# Minibinder design against a Pseudocercospora EthD domain-containing protein

Target sequence: MVLKILIFTNRLPTLTPAEFKNYYETHHMPLIQKISGDDAWLSHTRNYIPRDSDTNTAQLIIGDQDLEFDCVAEVIYRDQEQLQRQMAAVGTSENTRLREEDEERFIERRSVKVVVVESCGGSVGGFGG

Starting binder: MAEEIMKFLRESEADTYEEAFERFLERYKDEVELLLLLTGFAVFKLKDKYYFLFLYGGGRYAFVSEISEEAAREYEERYKGEQQ

The predicted pose of the binder on its target:
């Protein structure tokens, strides 16, 4: 049974949503992959909230209040041991400095939220959902 | 017991969890065996059980979980050369 976590992040006020996405994808993700090595997650999916280019408000299908985050990442681990191995790998003195310094460049670090989730769902009538 | 350790850290009145952990080590110095201490995590033994402490945000956040002896020894061996 896999372990799934969600990571909620907000862009720095000085960045557009596009700049935030670009940095996350082209700088931050490669860094975390590199310092994690063989201990990296099974998958890390970023879900970026679409926002209006003029107002930067979320383009909601339903709802009249803005969302409180710019990205929710879905991170999958084989188990808790894999999560802890990655936490150790990124937790050395050098890697902590590298990771936290990079986070300062694009995310509002005091607003980061991380939660382990219980995923519910299933297939109807066969393989796949 | 991991919950009791976290309770101690939260209630220590320290400015950071790094400082709170230093107080924990001093308070329980006759019972705790520190195996590894790095900037972002620590591994230690208390009352025949092994624990992993993760530190984040310059010590603003902390998380403690129980781990197996095998895992603790593996972390110690793998990261012993990086101890500050």
């Amino acid at each position: 049974m896999v372990l799934k976590i969600l990571i909620f992040t907000n862009r720095l006020p000085t960045l557009t949503p596009a700049e935030f996405k670009n940095y996350y994808e082209t700088h931050h993700m490669p860094l975390i992959q590199k310092i994690s090595g063989d201990d990296a997650w099974l998958s890390h999916t970023r879900n970026y909230i679409p926002r209006d280019s003029d107002t930067n408000t979320a383009q909601l299908i339903i709802g009249d209040q803005d969302l409180e985050f710019d990205c929710v990442a879905e991170v999958i681990y084989r188990d808790q041991e894999q999560l802890q191995r990655q936490m150790a790998a990124v937790g050395t003195s050098e890697n902590t400095r590298l990771r936290e310094e990079d986070e300062e460049r694009f995310i509002e670090r005091r607003s980061v939220k991380v939660v382990v989730v219980e995923s519910c769902g299933g297939s109807v009538g066969g393989f796949g959902g | 017991m991991a919950e009791e350790i976290m309770k101690f850290l939260r209630e220590s009145e320290a400015d950071t969890y790094e400082e709170a952990f230093e107080r924990f080590l001093e308070r329980y110095k006759d019972e705790v065996e520190l195996l590894l201490l790095l900037t972002g995590f620590a591994v230690f033994k208390l009352k025949d059980k092994y624990y992993f402490l993760f530190l984040y945000g310059g010590g603003r956040y902390a998380f403690v979980s129980e781990i197996s002896e095998e895992a603790a020894r593996e972390y110690e061996e793998r990261y012993k050369g990086e101890q500050q």

All structures and effects on binding described here were computed, not measured.

## Round 1

With G40S+F41A+F63Y included, the binder was predicted to track the baseline (the best design so far, here the start) closely. Loop residue S40 added a hydrogen bond to target T96, and strand residue Y63 added bonds to target Q80 and Q84. A41 gave up most of the ring's packing on target A88 and G91, so gains and losses may have cancelled.

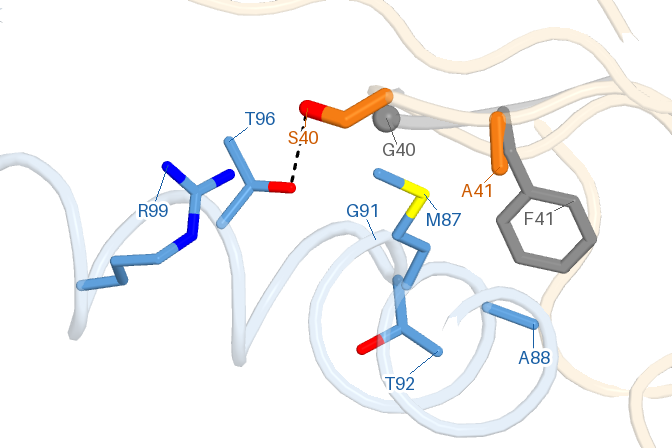
G40S and F41A near target A88, G91 and T96, with old side chains gray, new ones orange and target residues blue. Only one of the repeated predictions is pictured each time, with dashes for its possible hydrogen bonds; the text follows the consensus of the predictions, so the two can differ.

## Round 2

The predicted effect of F52A+F54V+Y79M was much weaker binding. Strand residues F52 and F54 had covered target M87, while helix residue Y79 lay against target A88, A89 and T92. No reliable pose emerged, plausibly because so much aromatic surface went at once.

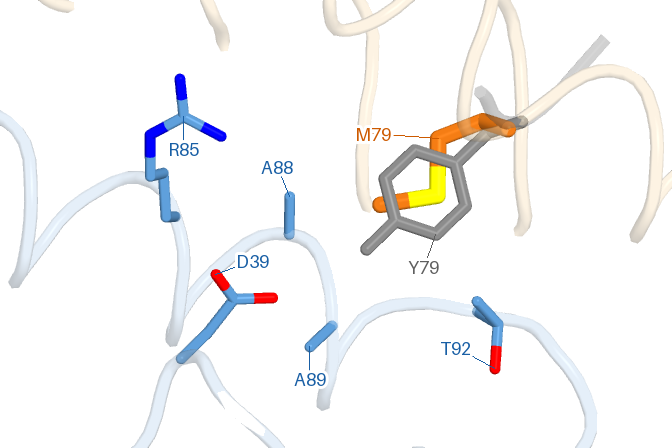
Y79M laid onto the earlier pose, near target A88, A89 and T92.

## Round 3

Against the baseline, the F52V+Y56P variant lost on predicted affinity. V52 no longer reached target M87 or A88. Proline, which suits strands poorly, gave up Y56's packing on target R99 and its hydrogen bond to target E103. Either loss could have been responsible.

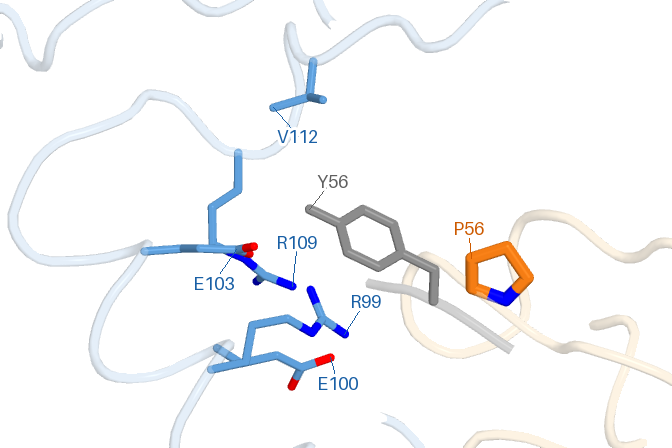
Y56P near target R99, E100 and E103.

## Round 4

For the F41S+F52M variant, modelled affinity declined. M52 still packed on target M87 and A88, but strand residue S41 only grazed target G91. The lost ring at 41 may have mattered, or flexible methionine may have been a poor substitute for phenylalanine.

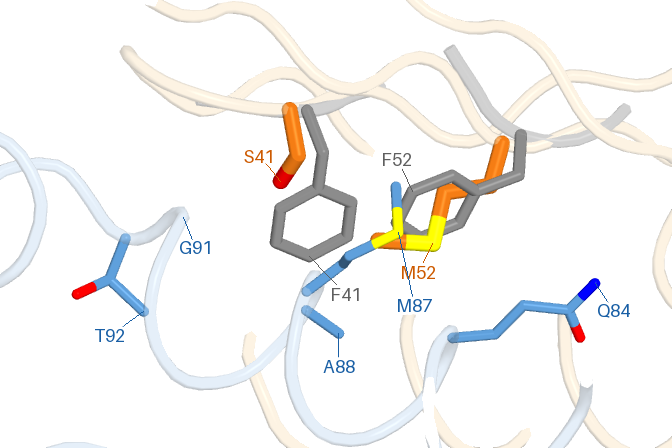
F52M and F41S near target Q84, M87, A88 and G91.

## Round 5

With F54L+Y56F+Y75K included, the binder was expected to underperform the baseline badly. The mutations removed a ring from target M87, the hydroxyl suited to bonding target E103, and a helix tyrosine resting on target R85 and A88. Without a dependable pose, their effects could not be separated.

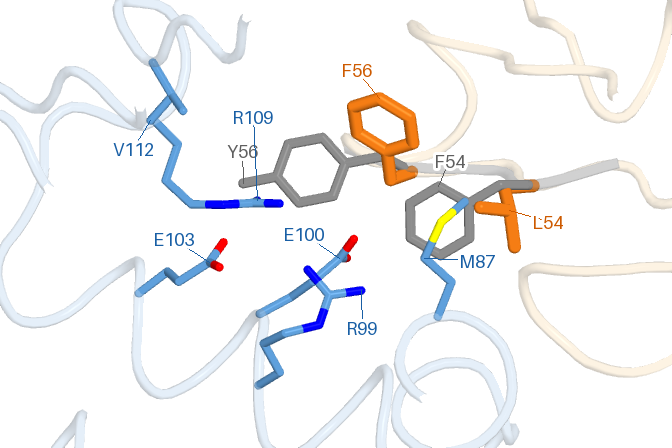
Y56F and F54L laid onto the earlier pose, near target M87, R99 and E103.

## Round 6

The predicted effect of G40S+F63Y+Y75H was stronger binding, and this variant became the baseline. S40 kept its backbone bond to target G91 and added a hydrogen bond to target T96. Y63 stayed on target M87 while its hydroxyl reached target Q80 and Q84, whose amides make good partners. H75 still packed on target R85, though it lost the bond to that backbone.

Round 1 had shared G40S and F63Y, so the difference presumably came from keeping F41, introducing H75, or both.

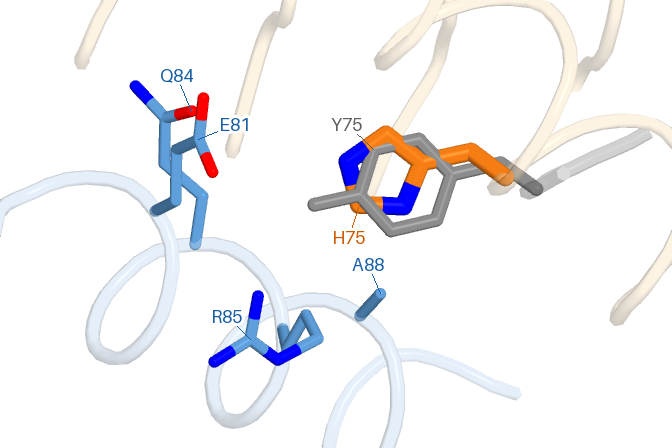
Y75H near target Q84, R85 and A88.

## Round 7

Against the baseline, the Y61D+S65A variant won on predicted affinity, and both mutations were carried forward. On the same strand as Y63, Y61 had only brushed target R110, and D61 made no lasting contact. A65 gave up serine's hydrogen bonds to target Q80 and Q84. The contacts did not explain the gain.

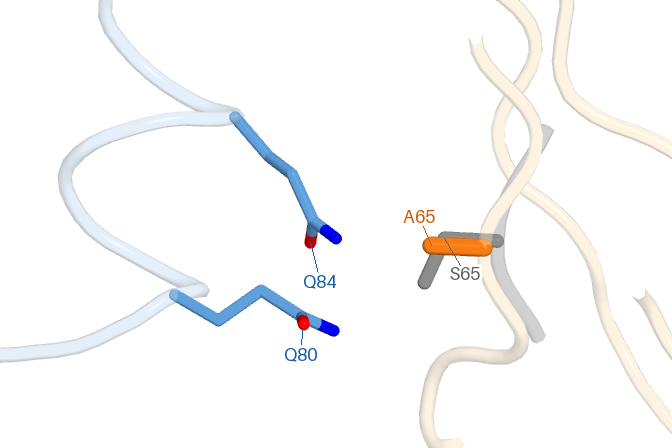
S65A near target Q80 and Q84.

## Round 8

For the T39P+G57D+Y63F variant, computed affinity fell. In the loops, P39 kept contact with target S93 but lost target T96, while D57 formed a salt bridge with target R109. F63 stayed on target M87 but could not hydrogen-bond to target Q84. The new bridge apparently did not cover these losses.

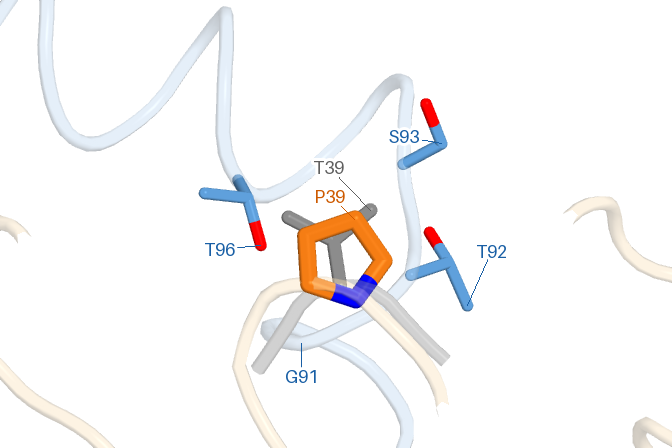
T39P near target S93 and T96.

## Round 9

With F52D+A65R+E74R included, the binder was predicted to fall far behind the baseline. D52 put a charge where a ring had covered target M87 and A88, a probably costly mismatch, and Y63 also lost its contacts. R65 packed on target Q84 and helix residue R74 paired with target E81, without rescuing the design.

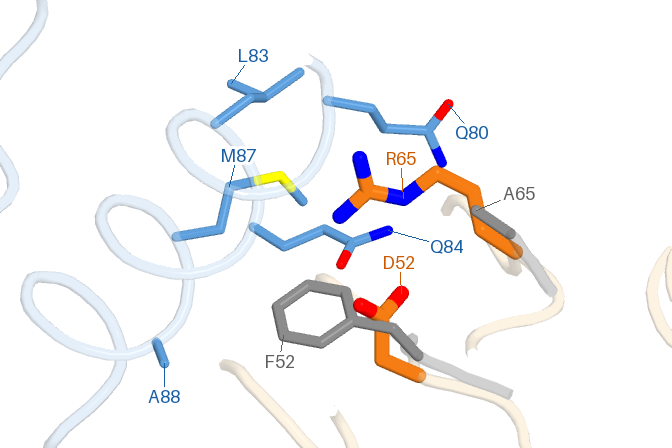
F52D and A65R near target Q84, M87 and A88.

## Round 10

The expected effect of L9F+T39E+R78K was neither stronger nor weaker binding, so the baseline stayed. Position 9, in the first helix, had no steady target contact either way. E39 kept the packing on target S93 and T96 and added a backbone bond to target G91. In the last helix, K78 preserved the salt bridge to target D39.

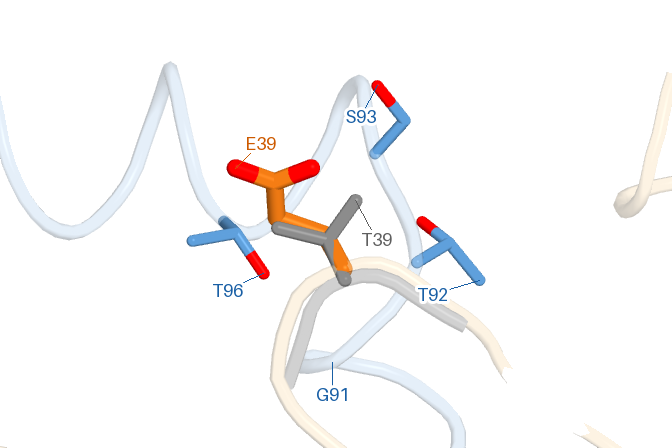
T39E near target G91, S93 and T96.

## Round 11

Against the baseline, the M6K+T39E+A71S variant roughly tied on modelled affinity. Helix positions 6 and 71 had little or no target contact before or after. As in round 10, E39 bonded to the backbone of target G91 and binder Y17 reached target E100, while S40 lost its packing on target G91, perhaps an even trade.

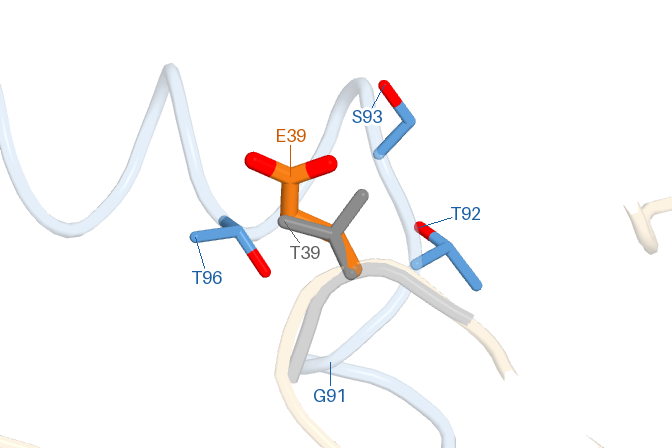
T39E beside target G91, T92, S93 and T96.

## Round 12

For the F41N+Y56E+R78A variant, predicted affinity dropped sharply. N41 bonded to the backbone of target M87 but no longer packed on target G91. E56 paired with target R99, yet placed a negative charge beside target E103, tyrosine's former partner. A78 lost the bridge to target D39. Repulsion and lost contacts probably combined.

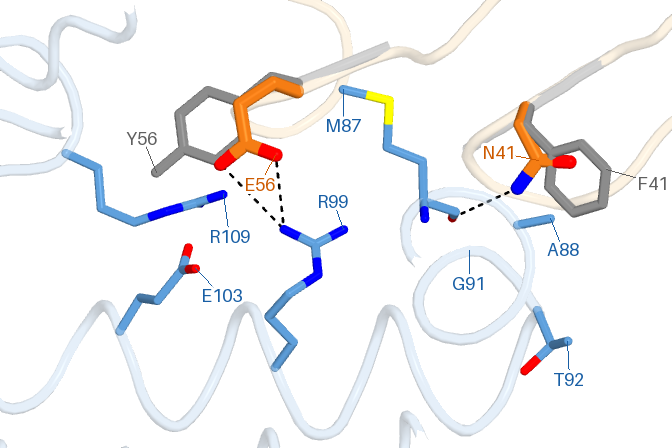
Y56E and F41N near target M87, A88, R99 and E103.

## Round 13

With S40G+Y63F+H75L included, the binder was expected to underperform the baseline. The reversions at 40 and 63 removed hydrogen bonds to target T96 and Q84, and L75 left target R85. This supported the round 6 changes as a group without singling one out.

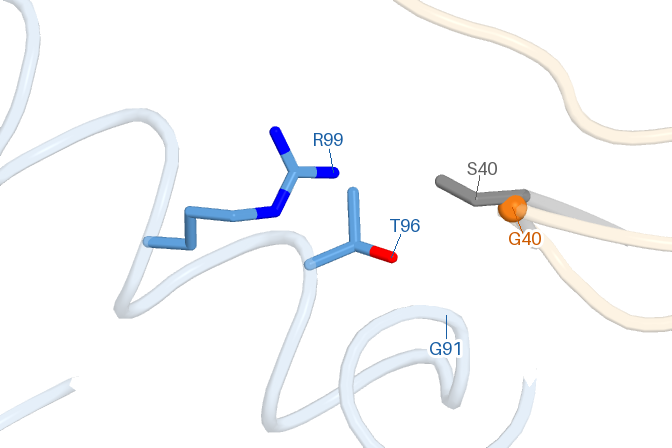
S40G near target G91 and T96.

## Round 14

The modelled effect of R78K+E82L was little change in binding, and neither was kept. K78 again bridged to target D39, suggesting that either positive side chain could serve. At helix position 82, leucine packed on target T92 as glutamate had, so that charge seemed dispensable.

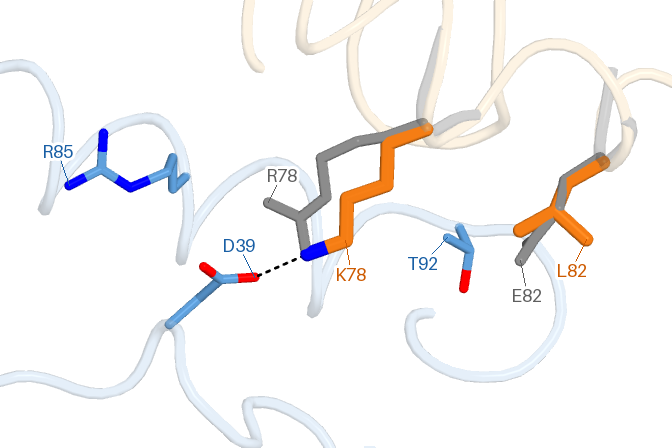
R78K and E82L near target D39, R85 and T92.

## Round 15

Against the baseline, the T39E+R78K variant came out about level on computed affinity and was not adopted. E39 packed on target S93 and T96 as threonine had, and K78 held target D39. The backbone bond to target G91 seen in rounds 10 and 11 was absent, so it was not a dependable feature of T39E.

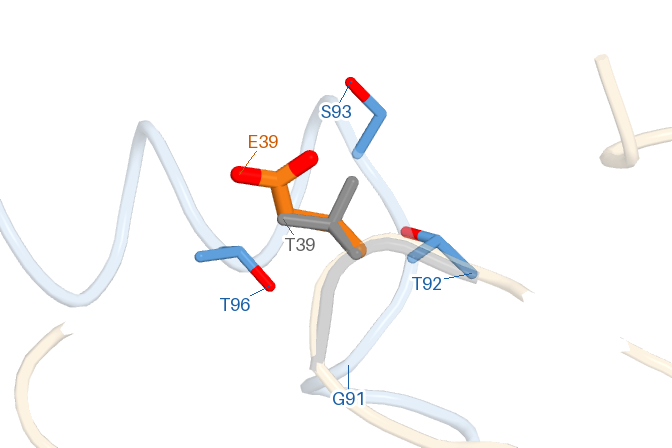
T39E near target T92, S93 and T96.

## Round 16

For the F54V+R78E variant, modelled affinity declined steeply. V54 lost the ring's hold on target M87 and V90, and E78 lost the bridge to target D39, which a negative charge would tend to repel. The pose shifted, and binder S40, F41 and F52 also lost packing. Either mutation could have caused this.

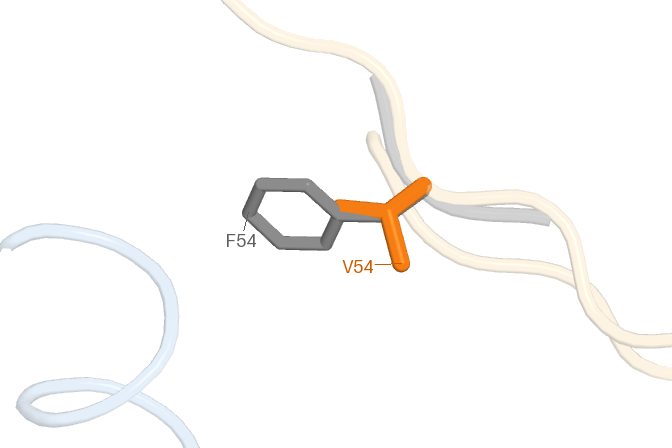
F54V with the old binder laid onto the new pose, and no target residue near enough to draw.

## Best design

The round 7 variant was best overall, carrying G40S+Y61D+F63Y+S65A+Y75H. It was predicted to bind better than the start, with a confidently modelled interface.

Final binder: MAEEIMKFLRESEADTYEEAFERFLERYKDEVELLLLLTSFAVFKLKDKYYFLFLYGGGRDAYVAEISEEAAREHEERYKGEQQ

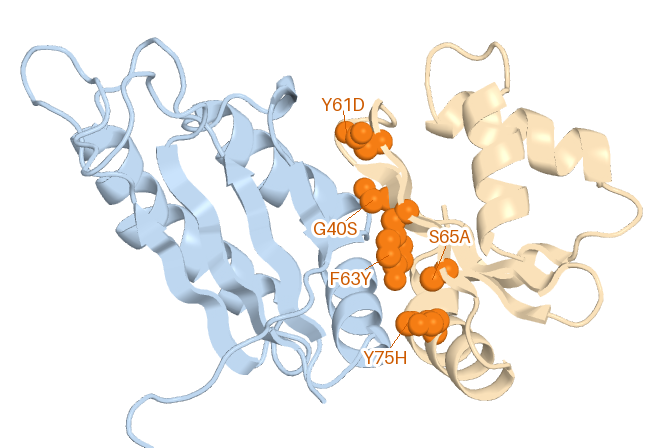
The final complex, with the target pale blue, the binder pale orange and side chains that differ from the start as orange spheres.

## What the target wants

The predictions favored aromatic cover for the target's helical stretch from M87 to G91, supplied by binder F41, F52, F54 and Y79. Every variant that replaced F52 or F54 did worse, though always alongside other mutations.

Around this core, they favored hydroxyl-bearing binder residues: S40 for target T96, Y56 for target E103 and Y63 for target Q84. Binder position 78 suited arginine or lysine opposite target D39, and H75 sat against target R85. Positions 39 (threonine or glutamate) and 82 (glutamate or leucine) were tolerant. D61 and A65 were predicted to help as a pair, for unclear reasons.

The models argued against shrinking or charging the core rings, placing an acid beside target E103 or D39, and giving up existing contacts for new salt bridges at the edge.